# Nanobody mutations against the helical face of a RelE/ParE family toxin

Phe40, an aromatic residue on a helix of the target, was the most distinctive feature of the site. The target was a RelE/ParE family toxin from Brevundimonas, the toxin half of a type II toxin-antitoxin system. Near Phe40 on the surface lay small residues (Ser39, Ala43), an acid (Glu42) and a base (Lys49).

Target sequence: MNIVSIKNKAVQALFDGADPAKVKGLAPAVAKKIHQQMSFLEAADTIKKVADSFANWKVHELTPRYPGKWSLTVTGNWRLTFYLDKATGEITDMDYEDYH

The binder was a nanobody, numbered here sequentially along its chain rather than by an antibody scheme.

Starting nanobody: QVQLVESGGGPVEAGGSLRLSCAASGRTSGIKIMAWFRQAPGKEREFLSVLFFLGDFTSIADSVKGRFTMSRDPAKITVYLQMNGLKPEDTAVYYCAAVEYYPLGGKYGGDVYDDWGQGTQVTVSS

In the starting model, the binder's Phe52, Leu54 and Phe57, all in CDR2, packed against Phe40. In CDR3, Tyr102 and Leu104 covered Ser39, and the backbones of Gly105 and Gly106 hydrogen-bonded to Glu42. Every structure here, and every gain, loss or tie, was calculated by computer; none was measured. Each mutant carried one mutation and was compared with the parent sequence, the best design up to that point.

1. The first mutation was G105R, in CDR3. Gly105 had no side chain to offer, and its backbone hydrogen-bonded to the target's Glu42. G105R was predicted to be a probable improvement in binding, and it became the parent sequence. Arg105 kept the backbone hydrogen bond and also packed on the target's Phe15. A likely reason is that a long, positively charged side chain suits a position beside an acid.

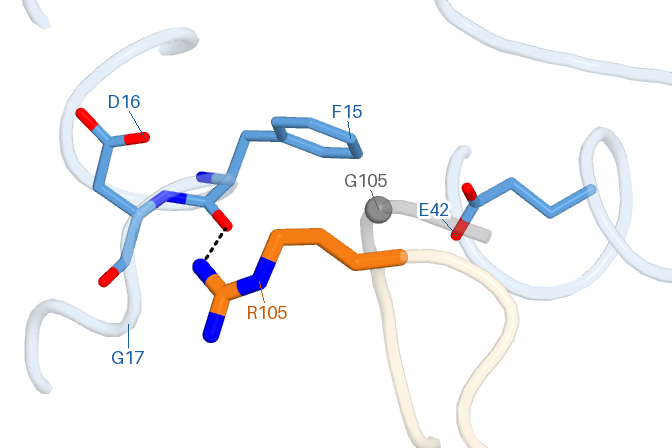
Close-up of G105R, with the old residue in gray, the new side chain in orange and the target's residues, including Phe15 and Glu42, in blue. Throughout, dashed lines are the polar contacts of just the one model drawn; a bond that most other predictions lack is treated as absent in the text.

2. The next mutation was Y108K, also in CDR3, where Tyr108 packed on the target's Ala43. Following Y108K, the target was predicted to be bound far worse than by the parent sequence, which was kept. Lys108 made no steady contact with the target. The neighboring Lys107 now packed on Ala43, but Gly106 lost its backbone hydrogen bond to Glu42. Lysine has no aromatic ring to rest on Ala43, which may explain the loss.

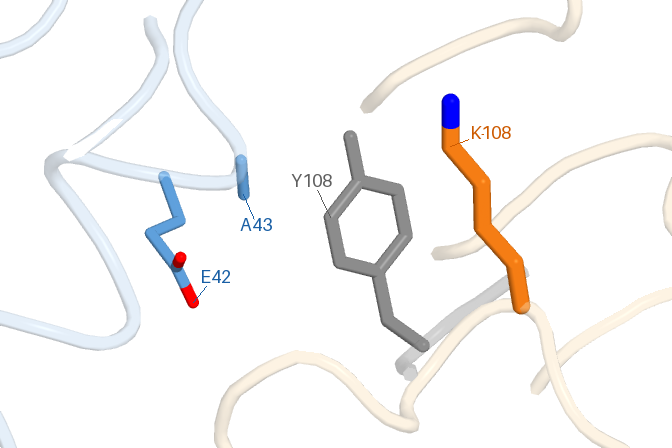
Close-up of Y108K with the target's Glu42 and Ala43.

3. F52Y added a hydroxyl group to a CDR2 ring that packed on the target's Ser39, Phe40 and Ala43. It seems, from the prediction, that the F52Y mutant bound the target less strongly than the parent sequence, which stayed in place. Tyr52 kept all of that packing and gained hydrogen bonds to Ser39, including one to its backbone. Elsewhere, Leu54 came off Gln36, Tyr108 came off Ala43, and Gly106 lost its backbone hydrogen bond to Glu42. The new hydrogen bonds perhaps did not repay those losses.

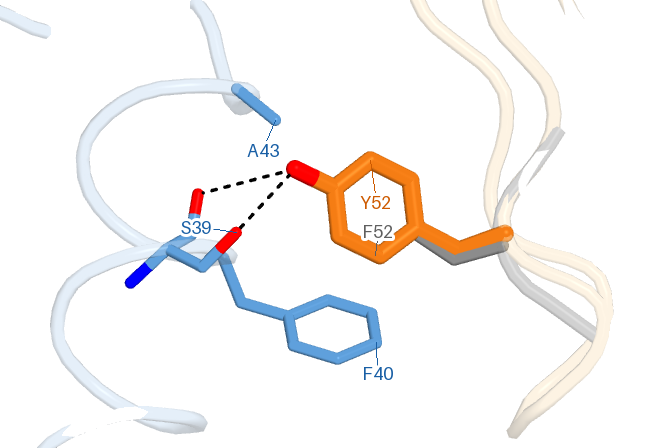
Close-up of F52Y with the target's Ser39, Phe40 and Ala43.

4. F57Y made the same kind of change further along CDR2. Phe57 packed on the target's Phe40, Ala43 and Ala44 and on Lys49. For the F57Y mutant, the predicted binding affinity declined sharply, and the parent sequence was retained. The model could not place the mutant reliably on the target, so no new contacts can be described. One possible reason is that the added hydroxyl was poorly suited to a largely apolar setting.

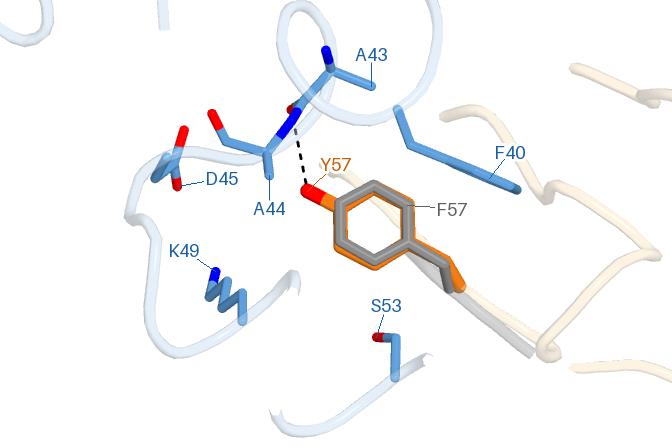
Close-up of F57Y with target residues including Phe40, Ala43, Ala44 and Lys49.

5. Y102N replaced a CDR3 tyrosine with a small polar residue. In the parent sequence, Tyr102 packed on the target's Gln36, Ser39 and Phe40, hydrogen-bonded to Gln36, and made a backbone hydrogen bond to His35. Seemingly, the Y102N mutant's predicted affinity for the target was far lower than that of the parent sequence, which was not replaced. No dependable binding arrangement emerged. Asparagine lacks the aromatic surface that had covered Phe40, a plausible cause.

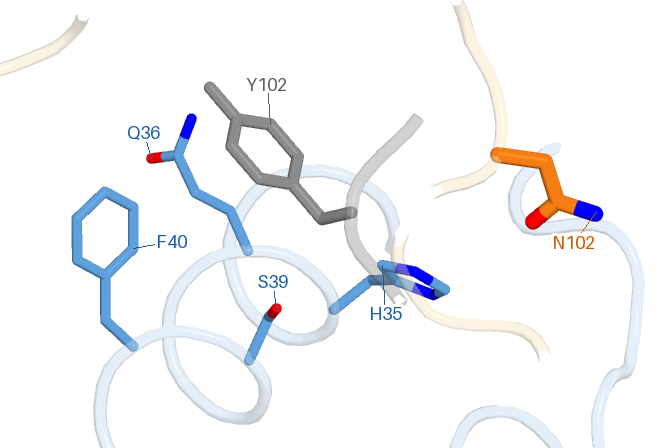
Close-up of Y102N, laid onto the earlier design's pose, with the target's His35, Gln36, Ser39 and Phe40.

6. R105L returned to the position changed in the first mutant. Arg105 packed on the target's Phe15, and its backbone hydrogen-bonded to Glu42. R105L was predicted to be a probable and severe impairment of binding, so arginine stayed. Leu105 had only a slight contact with Glu42; both the packing on Phe15 and the backbone hydrogen bond were gone. Leucine carries no charge to complement the acid, which probably contributed.

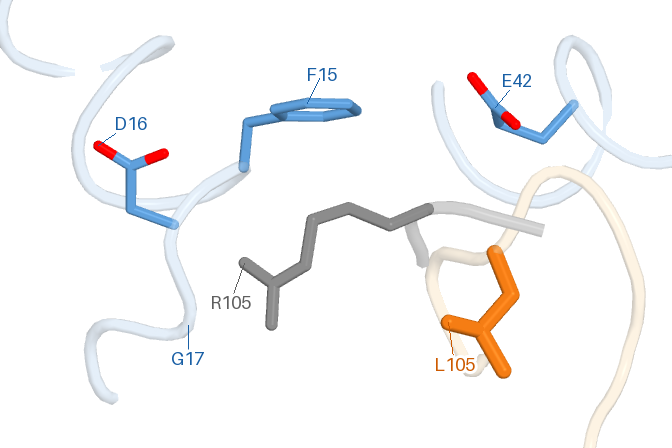
Close-up of R105L with target residues including Phe15 and Glu42.

7. F52I revisited the CDR2 phenylalanine that packed on the target's Ser39, Phe40 and Ala43, this time replacing its ring with a branched aliphatic chain. Following F52I, the target was predicted to be bound far worse than by the parent sequence, which was kept. The mutant had no trustworthy modelled position on the target. Isoleucine is still hydrophobic, so the missing aromatic ring may be what mattered.

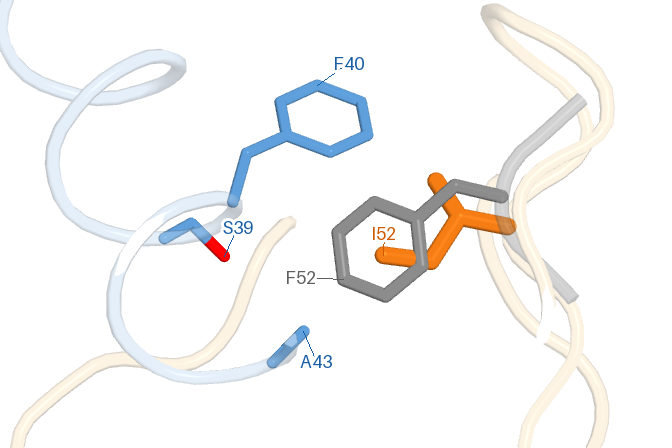
Close-up of F52I with the target's Ser39, Phe40 and Ala43.

8. Y108R placed the other long basic side chain at position 108, where the parent's Tyr108 packed on the target's Ala43. It seems, from the prediction, that the Y108R mutant bound the target much less strongly than the parent sequence, which remained. Arg108 found no lasting contact. Phe52 also lost its packing on Ser39, and Leu54 its packing on Gln36. As with lysine, the lack of an aromatic ring over Ala43 is a reasonable explanation.

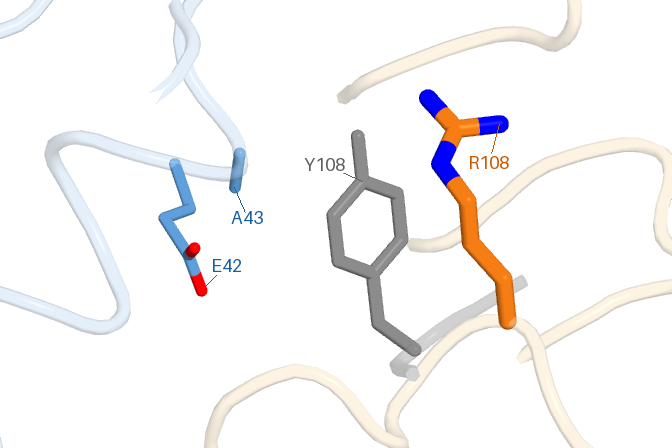
Close-up of Y108R with the target's Glu42 and Ala43.

9. Y102W kept an aromatic residue at position 102 but made it larger. The parent's Tyr102 packed on the target's Gln36, Ser39 and Phe40, with a hydrogen bond to Gln36 and a backbone hydrogen bond to His35. For the Y102W mutant, the predicted binding affinity declined sharply, and the parent sequence was retained. Trp102 kept the backbone bond but now packed on Ser39, Glu42 and Ala43. Arg105 and Gly106 both lost their backbone hydrogen bonds to Glu42, and Tyr108 left Ala43. The bulkier ring may have displaced its neighbors.

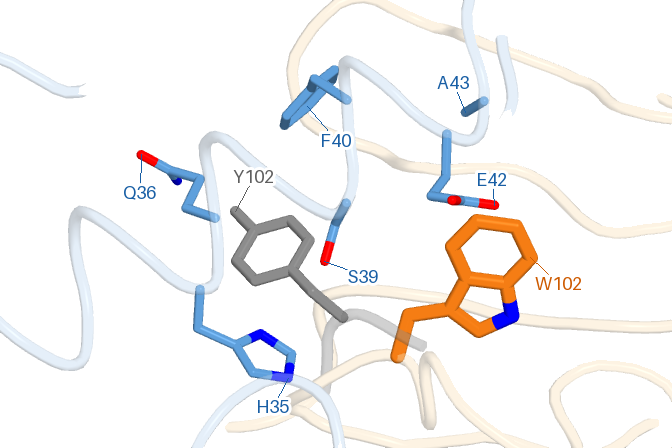
Close-up of Y102W with target residues including Gln36, Phe40, Glu42 and Ala43.

10. L104G removed a whole side chain from CDR3. Leu104 packed on the target's Phe15, His35, Met38 and Ser39. Seemingly, the L104G mutant's predicted affinity for the target was far lower than that of the parent sequence, which was not replaced. The model gave no reliable placement. Glycine offers no hydrophobic side chain to cover Phe15 and Met38, a likely source of the loss.

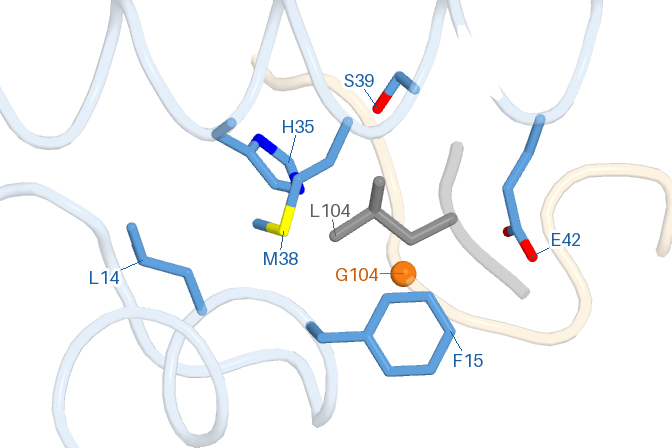
Close-up of L104G with target residues including Phe15, His35, Met38 and Ser39.

11. F57W tried a larger aromatic residue in CDR2, where Phe57 packed on the target's Phe40, Ala43, Ala44 and Lys49. F57W was predicted to be a probable and severe impairment of binding, so phenylalanine stayed. The modelled complex was again too uncertain for its contacts to be read. Tryptophan's extra size may have been too much for this spot, though without a reliable pose that remains a guess.

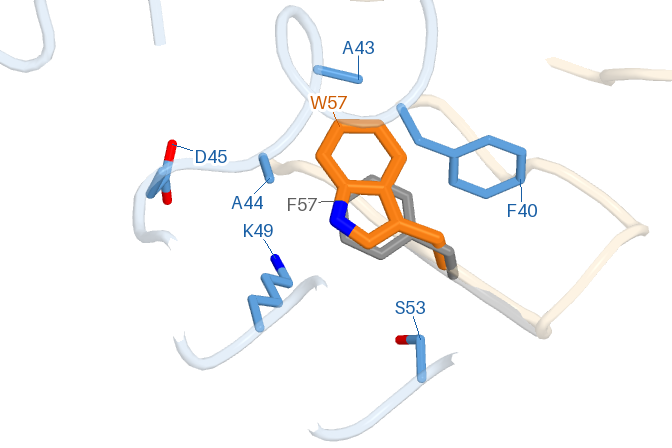
Close-up of F57W, laid onto the earlier design's pose, with target residues including Phe40, Ala43, Ala44 and Lys49.

12. I33T changed a CDR1 residue, Ile33, that had no steady contact with the target. Following I33T, the target was predicted to be bound better than by the parent sequence, and the mutant took over that role. Thr33 did not touch the target steadily either. Elsewhere, Phe57 gained packing on Ser53, Tyr102 a backbone hydrogen bond to Ser39, and Arg105 a side-chain hydrogen bond to the backbone of Met1. Leu54 lost its packing on Gln36, Thr58 its backbone hydrogen bond to Lys49, and Ser59 its hydrogen bond to the backbone of Ala43. With changes in both directions, the contacts do not clearly explain the gain.

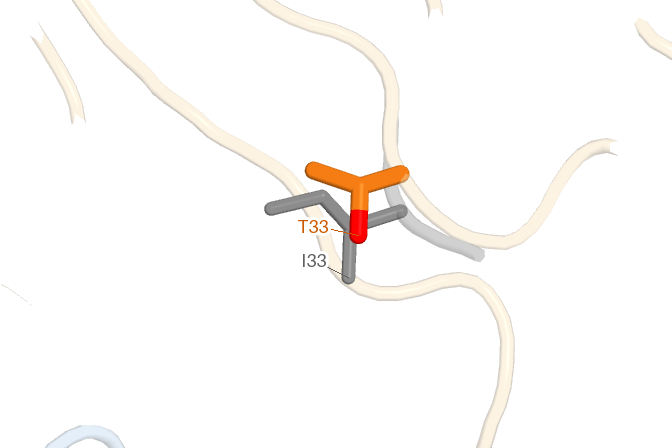
Close-up of I33T, where no target residue is close enough to be drawn.

13. P103G altered a CDR3 proline that made only marginal contact with the target's Ser39. It seems, from the prediction, that the P103G mutant bound the target much less strongly than the parent sequence, which remained. No convincing pose was obtained. So little contact was at stake that it cannot account for so large a loss; glycine's greater backbone freedom may have unsettled the loop.

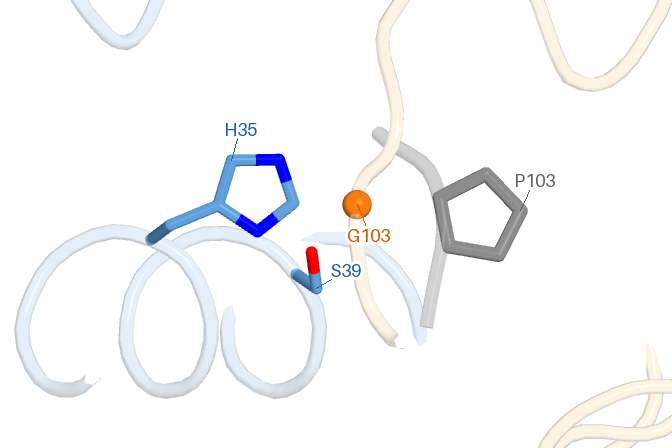
Close-up of P103G, laid onto the earlier design's pose, with the target's His35 and Ser39.

14. R105K exchanged one basic residue for another. In the parent sequence, Arg105 packed on the target's Glu42, its side chain hydrogen-bonded to the backbones of Met1 and Glu42, and its own backbone hydrogen-bonded to Glu42. For the R105K mutant, the predicted binding affinity improved, and it became the parent sequence. Lys105 kept all of these contacts and added a hydrogen bond to Asn2. That extra bond, with the positive charge preserved, may explain the gain.

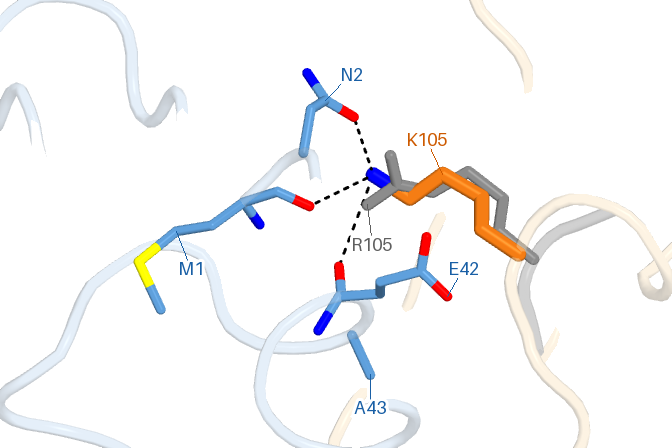
Close-up of R105K with target residues including Met1, Asn2 and Glu42.

15. Y108N put a small, uncharged polar residue at position 108. By now the parent's Tyr108 only grazed the target's Ser39, Glu42 and Ala43. Seemingly, the Y108N mutant's predicted affinity for the target was lower than that of the parent sequence, which was kept. Asn108 made no steady contact. Losing the aromatic ring is again the simplest explanation.

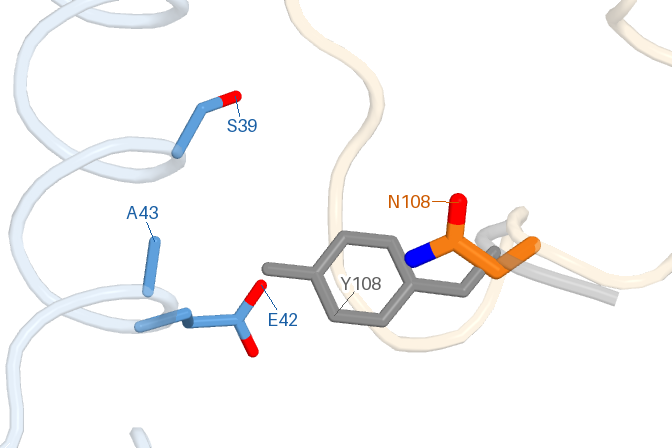
Close-up of Y108N with the target's Ser39, Glu42 and Ala43.

16. G55T gave a side chain to a CDR2 glycine whose backbone hydrogen-bonded to the target's Lys49. G55T was predicted to make probably no difference to binding, and the parent sequence was retained. Thr55 packed on Phe40, Ser53 and Phe54, but the backbone hydrogen bond to Lys49 was gone, and Phe57 no longer packed on Phe54. The gains and losses perhaps canceled out.

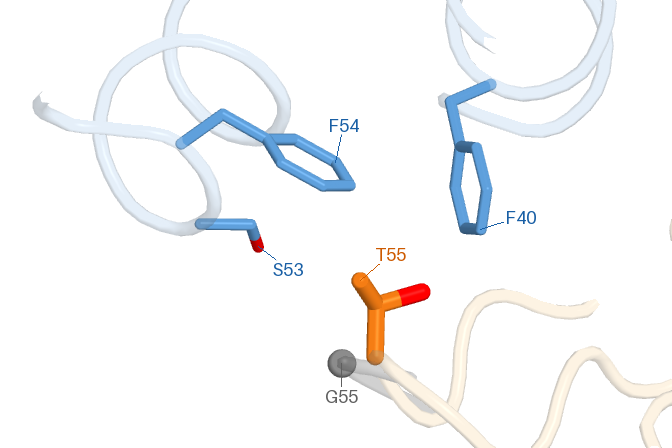
Close-up of G55T with the target's Phe40, Ser53 and Phe54.

The best design overall was therefore the R105K mutant, which also carried I33T. It differed from the starting nanobody at two positions, Thr33 and Lys105, and was predicted to bind far better, with a confidently modelled interface.

Final nanobody: QVQLVESGGGPVEAGGSLRLSCAASGRTSGIKTMAWFRQAPGKEREFLSVLFFLGDFTSIADSVKGRFTMSRDPAKITVYLQMNGLKPEDTAVYYCAAVEYYPLKGKYGGDVYDDWGQGTQVTVSS

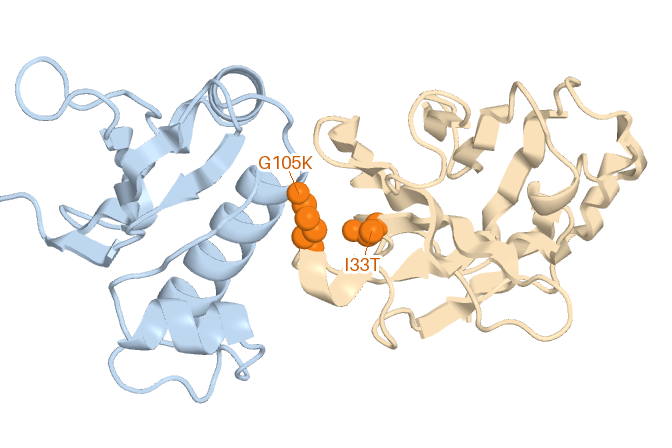
The whole final complex, with the target in pale blue, the binder in pale orange and the side chains that differ from the start shown as orange spheres.

What this target wants from a binder, as far as the predictions go, is an apolar, largely aromatic surface over the Phe40 helix, with a positive charge beside Glu42. In CDR2, they favor phenylalanine at 52 and 57: at 52, tyrosine was worse and isoleucine far worse, while at 57 both tyrosine and tryptophan were far worse. In CDR3, they favor tyrosine at 102, with neither a small polar residue nor a larger ring in its place, and leucine at 104 to cover Phe15 and Met38. Position 105 calls for a long basic side chain: arginine improved on glycine, lysine improved on arginine, and leucine was far worse than arginine. Basic charge did not help everywhere, however. At 108, lysine, arginine and asparagine all lost to tyrosine. Pro103 is best left alone despite its scant contact, and position 55 tolerated threonine without benefit. Threonine at 33 was favored for reasons the contacts leave open.